Student: The target is ribosome maturation factor RimM from Chlorobium luteolum: MELWLTGIVLKPRGLKGEVKVKPVTDYPEKFLSRKSYWVGGSPGDAVPLAVKHASLAGGFAWLFLEGVDSREKAEALAGRQLFIEASEAEPRKDDRAWLHELEGMKVLGAGRKEVGVLKEVLSMPAHEVYEIISGGRSVLVPAIEEFVEEISLEGRYIHVPRFDEFL

The starting minibinder is: RKYGAAASGEIRKPNGKVAKFVLLYGEDENGNIEFNLFLRVDDDGKKTNVFARDIAATEEEMKELAREFIEEALQ

A model of the two together, with the target as the first chain:
Amino acid sequence: MELWLTGIVLKPRGLKGEVKVKPVTDYPEKFLSRKSYWVGGSPGDAVPLAVKHASLAGGFAWLFLEGVDSREKAEALAGRQLFIEASEAEPRKDDRAWLHELEGMKVLGAGRKEVGVLKEVLSMPAHEVYEIISGGRSVLVPAIEEFVEEISLEGRYIHVPRFDEFL
Amino acid sequence: RKYGAAASGEIRKPNGKVAKFVLLYGEDENGNIEFNLFLRVDDDGKKTNVFARDIAATEEEMKELAREFIEEALQ
């Protein structure tokens, strides 16, 4: 299981264990809805803690965590990190808006022959994966330069010369 | 790190779950095989994307590890 840093615990607020968290994510609003975090000094020593309550204010997340019910316990968490499973991570925002524009583009295979249409860009920890419909079937292609030679928004095509390897 | 090989496929279960996967792998400097497994599980229209990364001593071990992960995800 791969854990991904999403926040850093800062100082407590109040006497009942609330902690201030610096978001380390492009999606800080997810702090309002996540039900648990892995908490520790590193992924290797992190333990799961349930979220009792969350709010966002001033560019920070404010969390009440299970078992952290006093200022002393909250102070003990200062400097620790919050992790989520990598499968729960969201894509980076710098690519997100234009990725939606890829949906419906033609996919060209070997010899630039039309082989399918891109249905969805799948967000994953290492890189995106393209879901392509070819002959009514779903085909997954990793969106890396070894397989995706060209993306032309003007021409409305994606060139995947090695497409047949993924059938 | 550059991946030199890919494999893909589909597994359908009697319980109605379907997994599409793609496996990227290549040999590291120590002769081991590093691999990424990307898996999309469709459970009656509910779709889940899954990722696993691991190291195997042989291609046969890699296939076994990947198969075990896919089967676990389809339970």
């Amino acid at each position: 299981m791969e854990l991904w840093l999403t926040g850093i615990v800062l100082k407590p607020r109040g006497l009942k264990g609330e902690v201030k968290v610096k978001p380390v994510t492009d999606y800080p609003e997810k702090f309002l809805s996540r039900k648990s975090y892995w908490v520790g000094g590193s992924p290797g020593d992190a333990v799961p803690l349930a979220v009792k309550h969350a709010s966002l204010a001033g560019g920070f997340a404010w969390l009440f965590l299970e078992g952290v019910d006093s200022r002393e316990k909250a102070e003990a968490l200062a400097g620790r990190q919050l992790f989520i499973e990598a499968s729960e991570a969201e894509p980076r925002k710098d690519d997100r808006a234009w990725l939606h524009e890829l949906e419906g583009m033609k996919v060209l295979g070997a010899g630039r022959k039309e082989v399918g249409v891109l249905k969805e860009v799948l967000s994953m920890p290492a890189h995106e994966v393209y879901e392509i419909i070819s002959g009514g079937r779903s085909v997954l292609v990793p969106a890396i330069e070894e397989f995706v030679e060209e993306i032309s928004l003007e021409g409305r095509y994606i060139h995947v010369p090695r497409f047949d390897e993924f059938l | 790190r550059k991946y030199g090989a890919a494999a893909s496929g589909e597994i359908r279960k009697p319980n109605g779950k379907v997994a599409k996967f793609v496996l990227l792998y290549g040999e590291d400097e120590n002769g081991n095989i590093e691999f990424n497994l990307f898996l999309r599980v469709d459970d009656d229209g509910k779709k889940t994307n899954v990722f696993a990364r691991d190291i195997a001593a042989t291609e046969e071990e890699m296939k076994e590890l990947a198969r075990e992960f896919i089967e676990e995800a389809l339970q």

Tutor: Every structure and effect on binding here is computed, so treat each as a plausible estimate rather than a measurement.

Student: Take Tyr3Arg + Phe51Val, in a binder loop and its fourth strand. The starting design has no reliable placement on the target, so neither old residue has known contacts. What is the predicted effect on binding?

Tutor: Negative. The variant cannot be placed reliably either. Two aromatic rings go at once, so the loss cannot be assigned to one mutation.

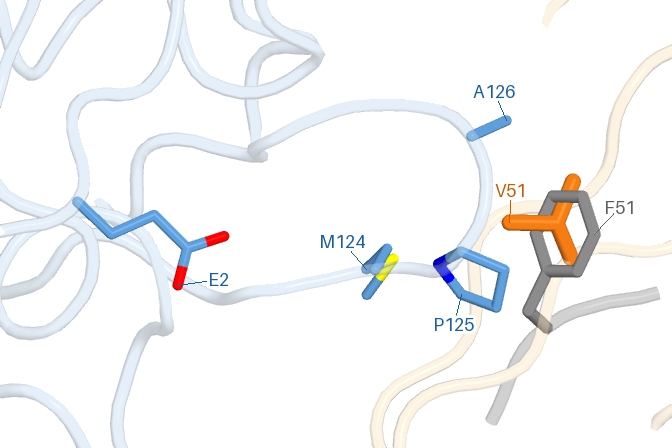
Phe51Val near target Glu2, Met124, Pro125 and Ala126, with the old side chain gray, the new one orange and target residues blue. Throughout, dashed lines are the polar contacts of just the one model drawn; the description keeps to bonds found in a majority of the models.

Student: Ser8Trp changes a first-strand residue that also lacks known partners. Is predicted binding stronger or weaker?

Tutor: Weaker. The binder still finds no convincing position, so there are no contacts to explain why.

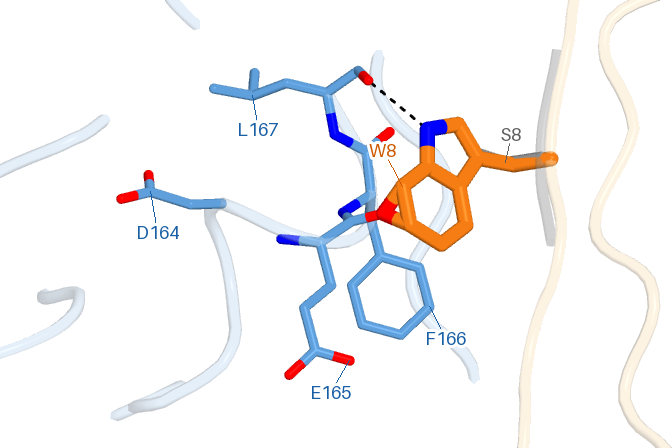
Ser8Trp with target Asp164, Glu165, Phe166 and Leu167, the old binder overlaid on the new pose.

Student: Asn49Leu is on the fourth strand, again with no established contacts. Is it predicted to bind less well than the starting design?

Tutor: No, about as well. Leu49 rests against target Leu122 and Met124, a reasonable hydrophobic match, but that brings no clear gain. The starting design remains the current lead.

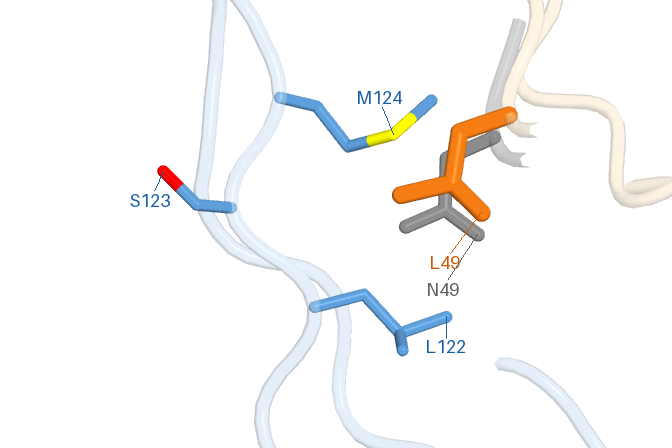
Asn49Leu beside target Leu122, Ser123 and Met124.

Student: Leu24Ile alters a second-strand residue whose partners are likewise unknown. I need predicted binding at least as good as the current lead's. Does it clear that bar?

Tutor: Yes, and surpasses it, becoming the current lead. The binder now has a credible pose, with Ile24 against target Pro142 and Phe147. Isoleucine branches close to the backbone and favors strands, so it may steady the sheet while fitting this nonpolar patch.

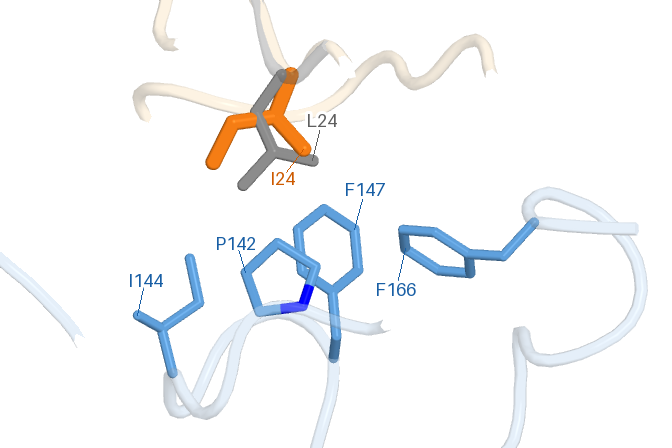
Leu24Ile with target Pro142, Ile144, Phe147 and Phe166, the old binder overlaid on the new pose.

Student: In that lead, binder Phe51 lies against target Pro125 and Ala126. How does Phe51Leu stack up in predicted binding?

Tutor: Behind it, and the pose becomes uncertain again. Aromatic rings stack well on proline, and leucine, although hydrophobic, probably cannot replace that flat face.

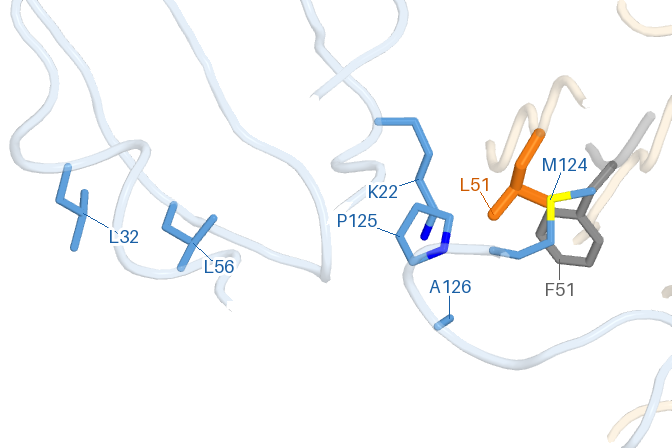
Phe51Leu with target Lys22, Leu32, Leu56, Met124, Pro125 and Ala126.

Student: Binder Phe38, on the third strand, nestles among target Met124, His127, Val129 and Pro142. What does Phe38Tyr do to the predicted strength of the complex?

Tutor: Nothing notable, so Phe38 stays. Tyr38 keeps those neighbors and adds a hydrogen bond to His127. The pose shifts: binder Tyr3 gains contact with target Phe147 and a backbone hydrogen bond to Arg162, while binder Asn49 hydrogen-bonds to the target's Ser123 backbone. Binder Ser8 leaves target Phe166, and binder Lys47 moves away from the like-charged target Lys119. The gains and losses may simply cancel.

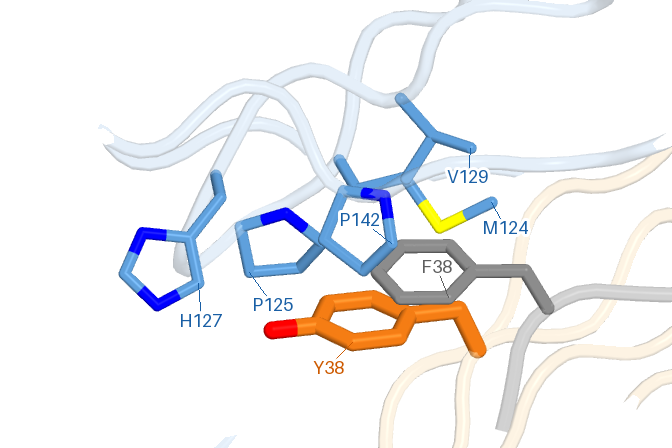
Phe38Tyr among target Met124, Pro125, His127, Val129 and Pro142.

Student: Consider Ser8Ala + Lys20Ala. Binder Ser8 touches target Phe166 and hydrogen-bonds to the backbone of Phe166 and Leu167. Binder Lys20, on the second strand, leans on target Ser138. What is the predicted effect on binding?

Tutor: Positive, and both mutations enter the current lead. Ala8 gives up the hydrogen bonding but stays against Phe166. Ala20 touches Ser138 and also target Leu140, which binder Arg40 now reaches too. Small nonpolar side chains may let the surfaces settle together, though neither mutation can be credited separately.

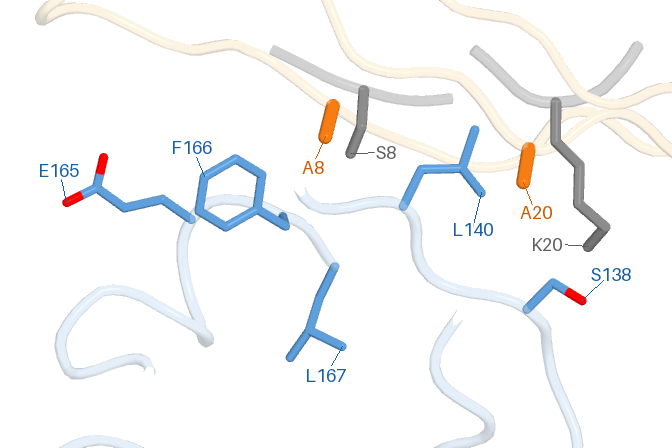
Ser8Ala + Lys20Ala with target Ser138, Leu140, Glu165, Phe166 and Leu167.

Student: Phe38Ile replaces the ring that sits among target Met124, His127, Val129 and Pro142. Stronger or weaker, by prediction?

Tutor: Weaker. Ile38 keeps Met124 and Val129 but loses His127 and Pro142. Since tyrosine was tolerated, the site seems to need an aromatic ring's reach as well as its hydrophobicity.

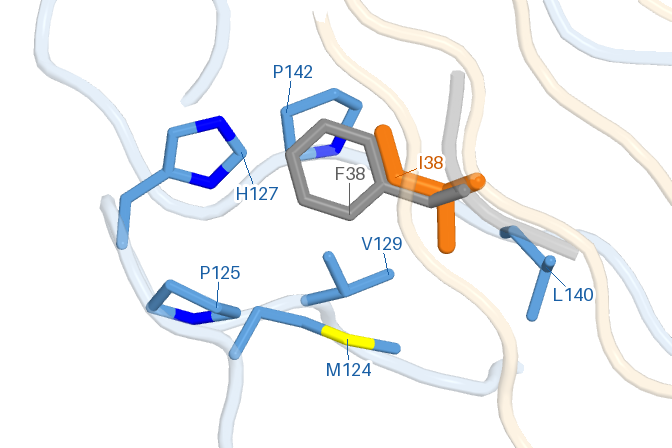
Phe38Ile with target Met124, Pro125, His127, Val129, Leu140 and Pro142.

Student: In Leu39Ile + Lys47Arg, the binder's third-strand Leu39 only grazes target Met124 and Leu140, and its fourth-strand Lys47 sits near target Lys119. Is this variant expected to bind less well than the current lead?

Tutor: Yes, far less well. Arg47 forms a salt bridge with target Glu131 but remains near the positive Lys119, and Ile39 makes no lasting contact. Binder Phe38 trades target His127 and Pro142 for Leu122 and Leu140, while binder Arg40 loses Leu140. That rearrangement may outweigh the new salt bridge, and either mutation could be responsible.

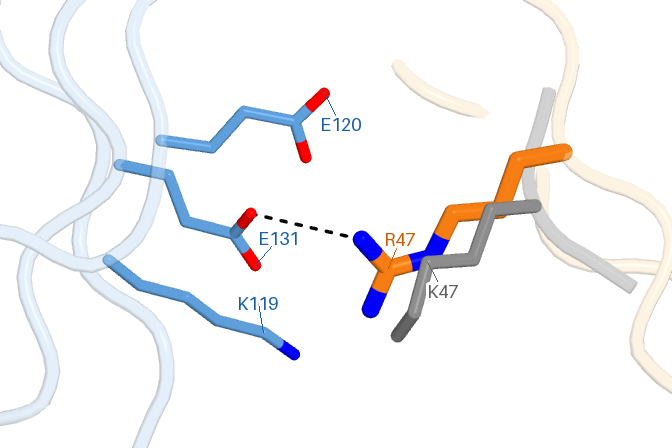
Lys47Arg near target Lys119, Glu120 and Glu131.

Student: Binder Arg40, on the third strand, forms salt bridges with target Glu120 and Glu131 and lies along Leu122 and Leu140. Does Arg40Asn at least match the current lead's predicted binding?

Tutor: No, it falls far short, and the binder loses its defined position. Asparagine is short and neutral, so it presumably can neither pair with both glutamates nor cover the leucines.

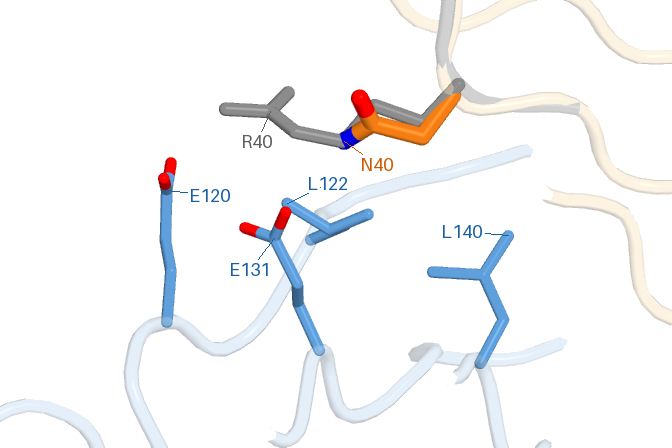
Arg40Asn with target Glu120, Leu122, Glu131 and Leu140, the variant overlaid on the earlier pose.

Student: Binder Glu10, on the first strand, rests against target Arg137. Where do the predictions put Glu10Tyr relative to the current lead?

Tutor: Roughly level, so Glu10 is kept. Tyr10 touches the same arginine. The glutamate had no salt bridge there to lose, which may be why its charge is dispensable.

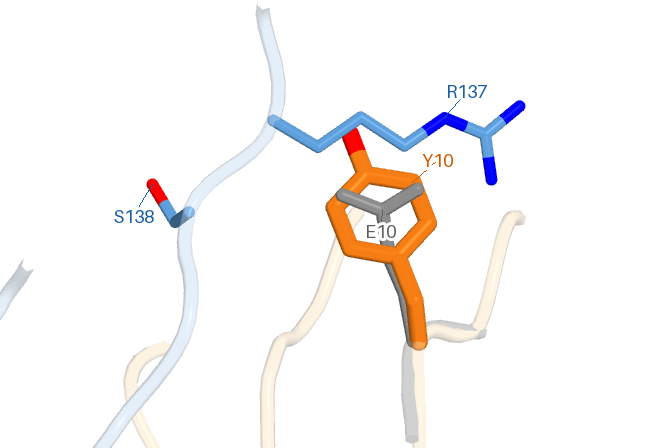
Glu10Tyr beside target Arg137 and Ser138.

Student: Phe51Arg puts a charge where the binder's ring meets target Pro125 and Ala126. What happens to the modelled strength of the complex?

Tutor: It weakens greatly, and no dependable pose remains. Those two target residues offer no countercharge. Together with the leucine result, this suggests that the ring itself matters.

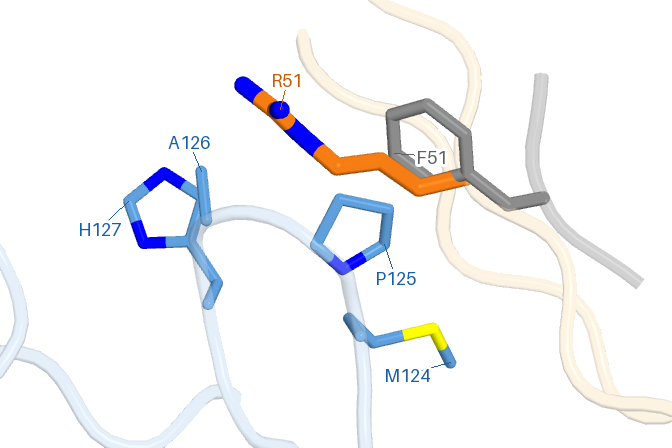
Phe51Arg with target Met124, Pro125, Ala126 and His127.

Student: Arg40Ala trims the side chain that bridges target Glu120 and Glu131 and covers Leu122 and Leu140. What is its predicted effect on binding?

Tutor: Strongly negative, with no trustworthy placement. Alanine and asparagine both lack arginine's charge and length, so the likely cause is losing what arginine supplies. These variants cannot separate the two properties.

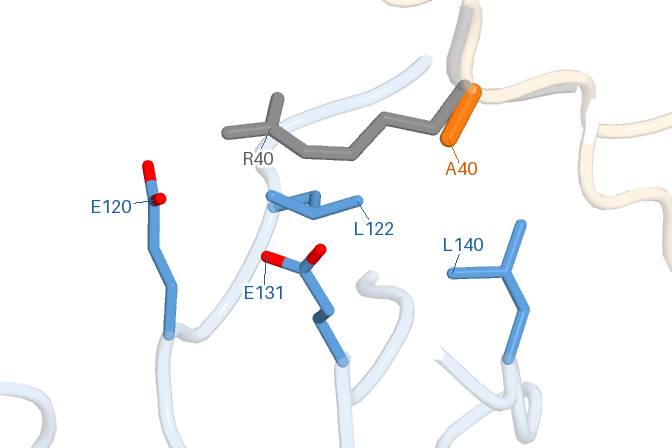
Arg40Ala with target Glu120, Leu122, Glu131 and Leu140, the variant overlaid on the earlier pose.

Student: Phe38Arg changes the binder's contact with target Met124, His127, Val129 and Pro142. Is the expected binding stronger or weaker?

Tutor: Much weaker, and the pose is no longer well defined. Arginine probably gives up the ring's fit while bringing a charge into a mostly nonpolar site.

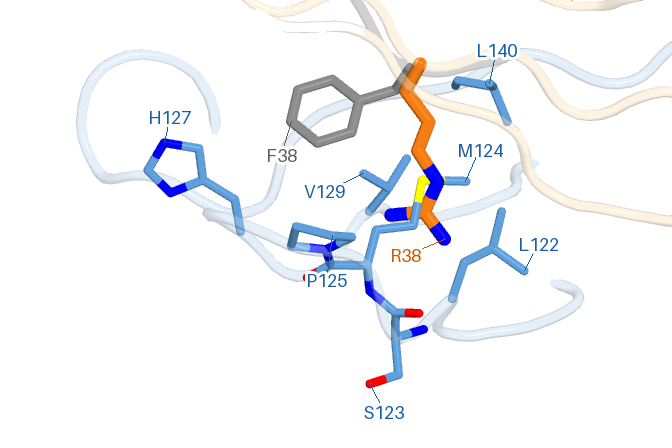
Phe38Arg with target Leu122, Ser123, Met124, Pro125, His127, Val129 and Leu140, the variant overlaid on the earlier pose.

Student: Binder Ala20 touches target Ser138 and Leu140. Is Ala20Trp predicted to bind less well than the current lead?

Tutor: Yes, by a wide margin. Trp20 touches the same two residues, while binder Arg40 loses Leu140 and the backbone of binder Tyr3 gains a hydrogen bond to target Glu146. The contacts explain this only partly, but bulk may be the problem: Arg40 also missed Leu140 when position 20 was lysine.

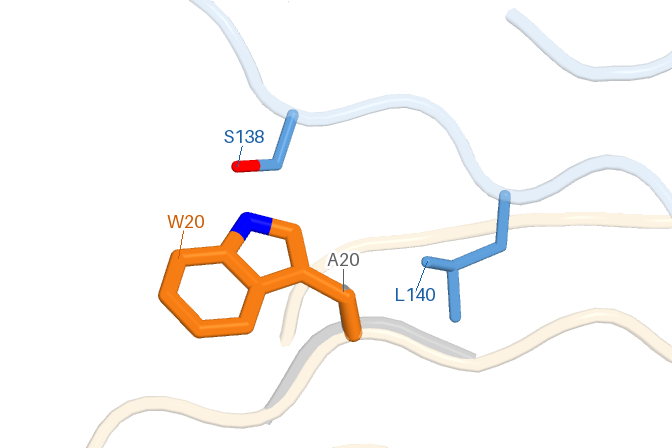
Ala20Trp beside target Ser138 and Leu140.

Student: Binder Ala5, on the first strand, just brushes target Arg162. Does Ala5Leu meet the bar of the current lead's predicted binding?

Tutor: Yes, and far surpasses it, so it is carried forward. Leu5 reaches target Phe147, Glu165 and Phe166. Binder Tyr3 gains contact and a backbone hydrogen bond with target Glu146, although binder Ala6 loses Phe166. Leucine probably fills hydrophobic space by the two phenylalanines that alanine left open.

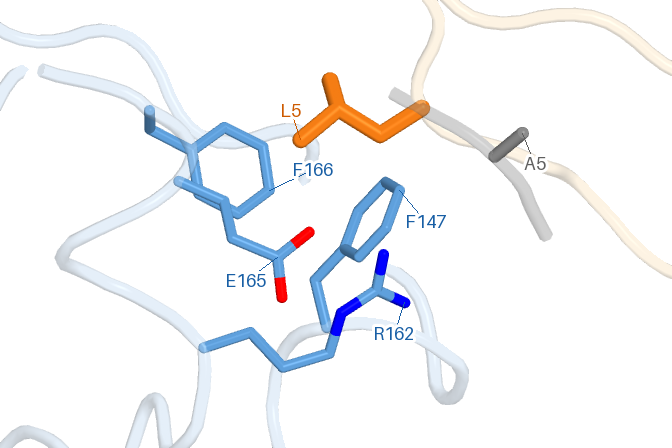
Ala5Leu with target Phe147, Arg162, Glu165 and Phe166.

Student: Which design comes out best overall?

Tutor: The one carrying Ala5Leu + Ser8Ala + Lys20Ala + Leu24Ile. It has a confidently modelled interface and is predicted to bind far better than the start: RKYGLAAAGEIRKPNGKVAAFVLIYGEDENGNIEFNLFLRVDDDGKKTNVFARDIAATEEEMKELAREFIEEALQ

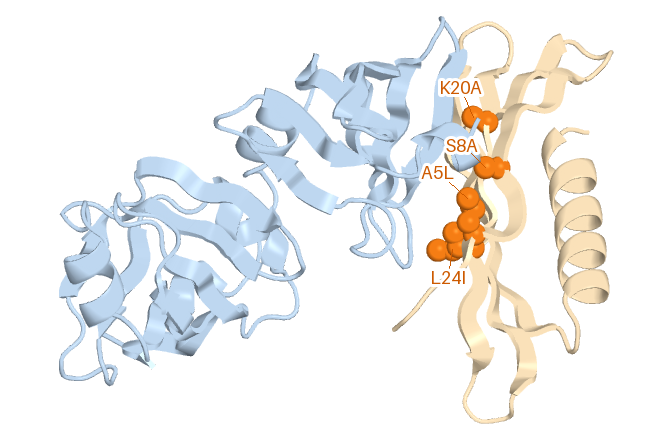
The whole final complex, with the target pale blue, the binder pale orange and side chains that differ from the start as orange spheres.

Student: So what does this target want from a binder?

Tutor: The predictions favor a sheet with a mostly hydrophobic face. Binder Leu5, Val22 and Ile24 cover the target patch around Leu140, Pro142, Phe147 and Phe166, and binder Tyr3 meets target His127, Ile144 and Glu146, though Val22 was never varied and Tyr3 never alone.

They favor phenylalanine or tyrosine at binder position 38, among target Met124, His127, Val129 and Pro142, and phenylalanine at 51, against target Pro125 and Ala126. Position 40 wants arginine, whose charged tip pairs with target Glu120 and Glu131 while its stem covers the neighboring leucines. Alanines at binder positions 8 and 20 do well as a pair, and positions 10 and 49 each tolerated the one change tried.

The predictions argue against tryptophan at 8 or 20, aliphatic or positively charged replacements at 38 or 51, and short neutral residues at 40. They also warn against counting on one extra hydrogen bond or salt bridge when the surrounding fit changes with it.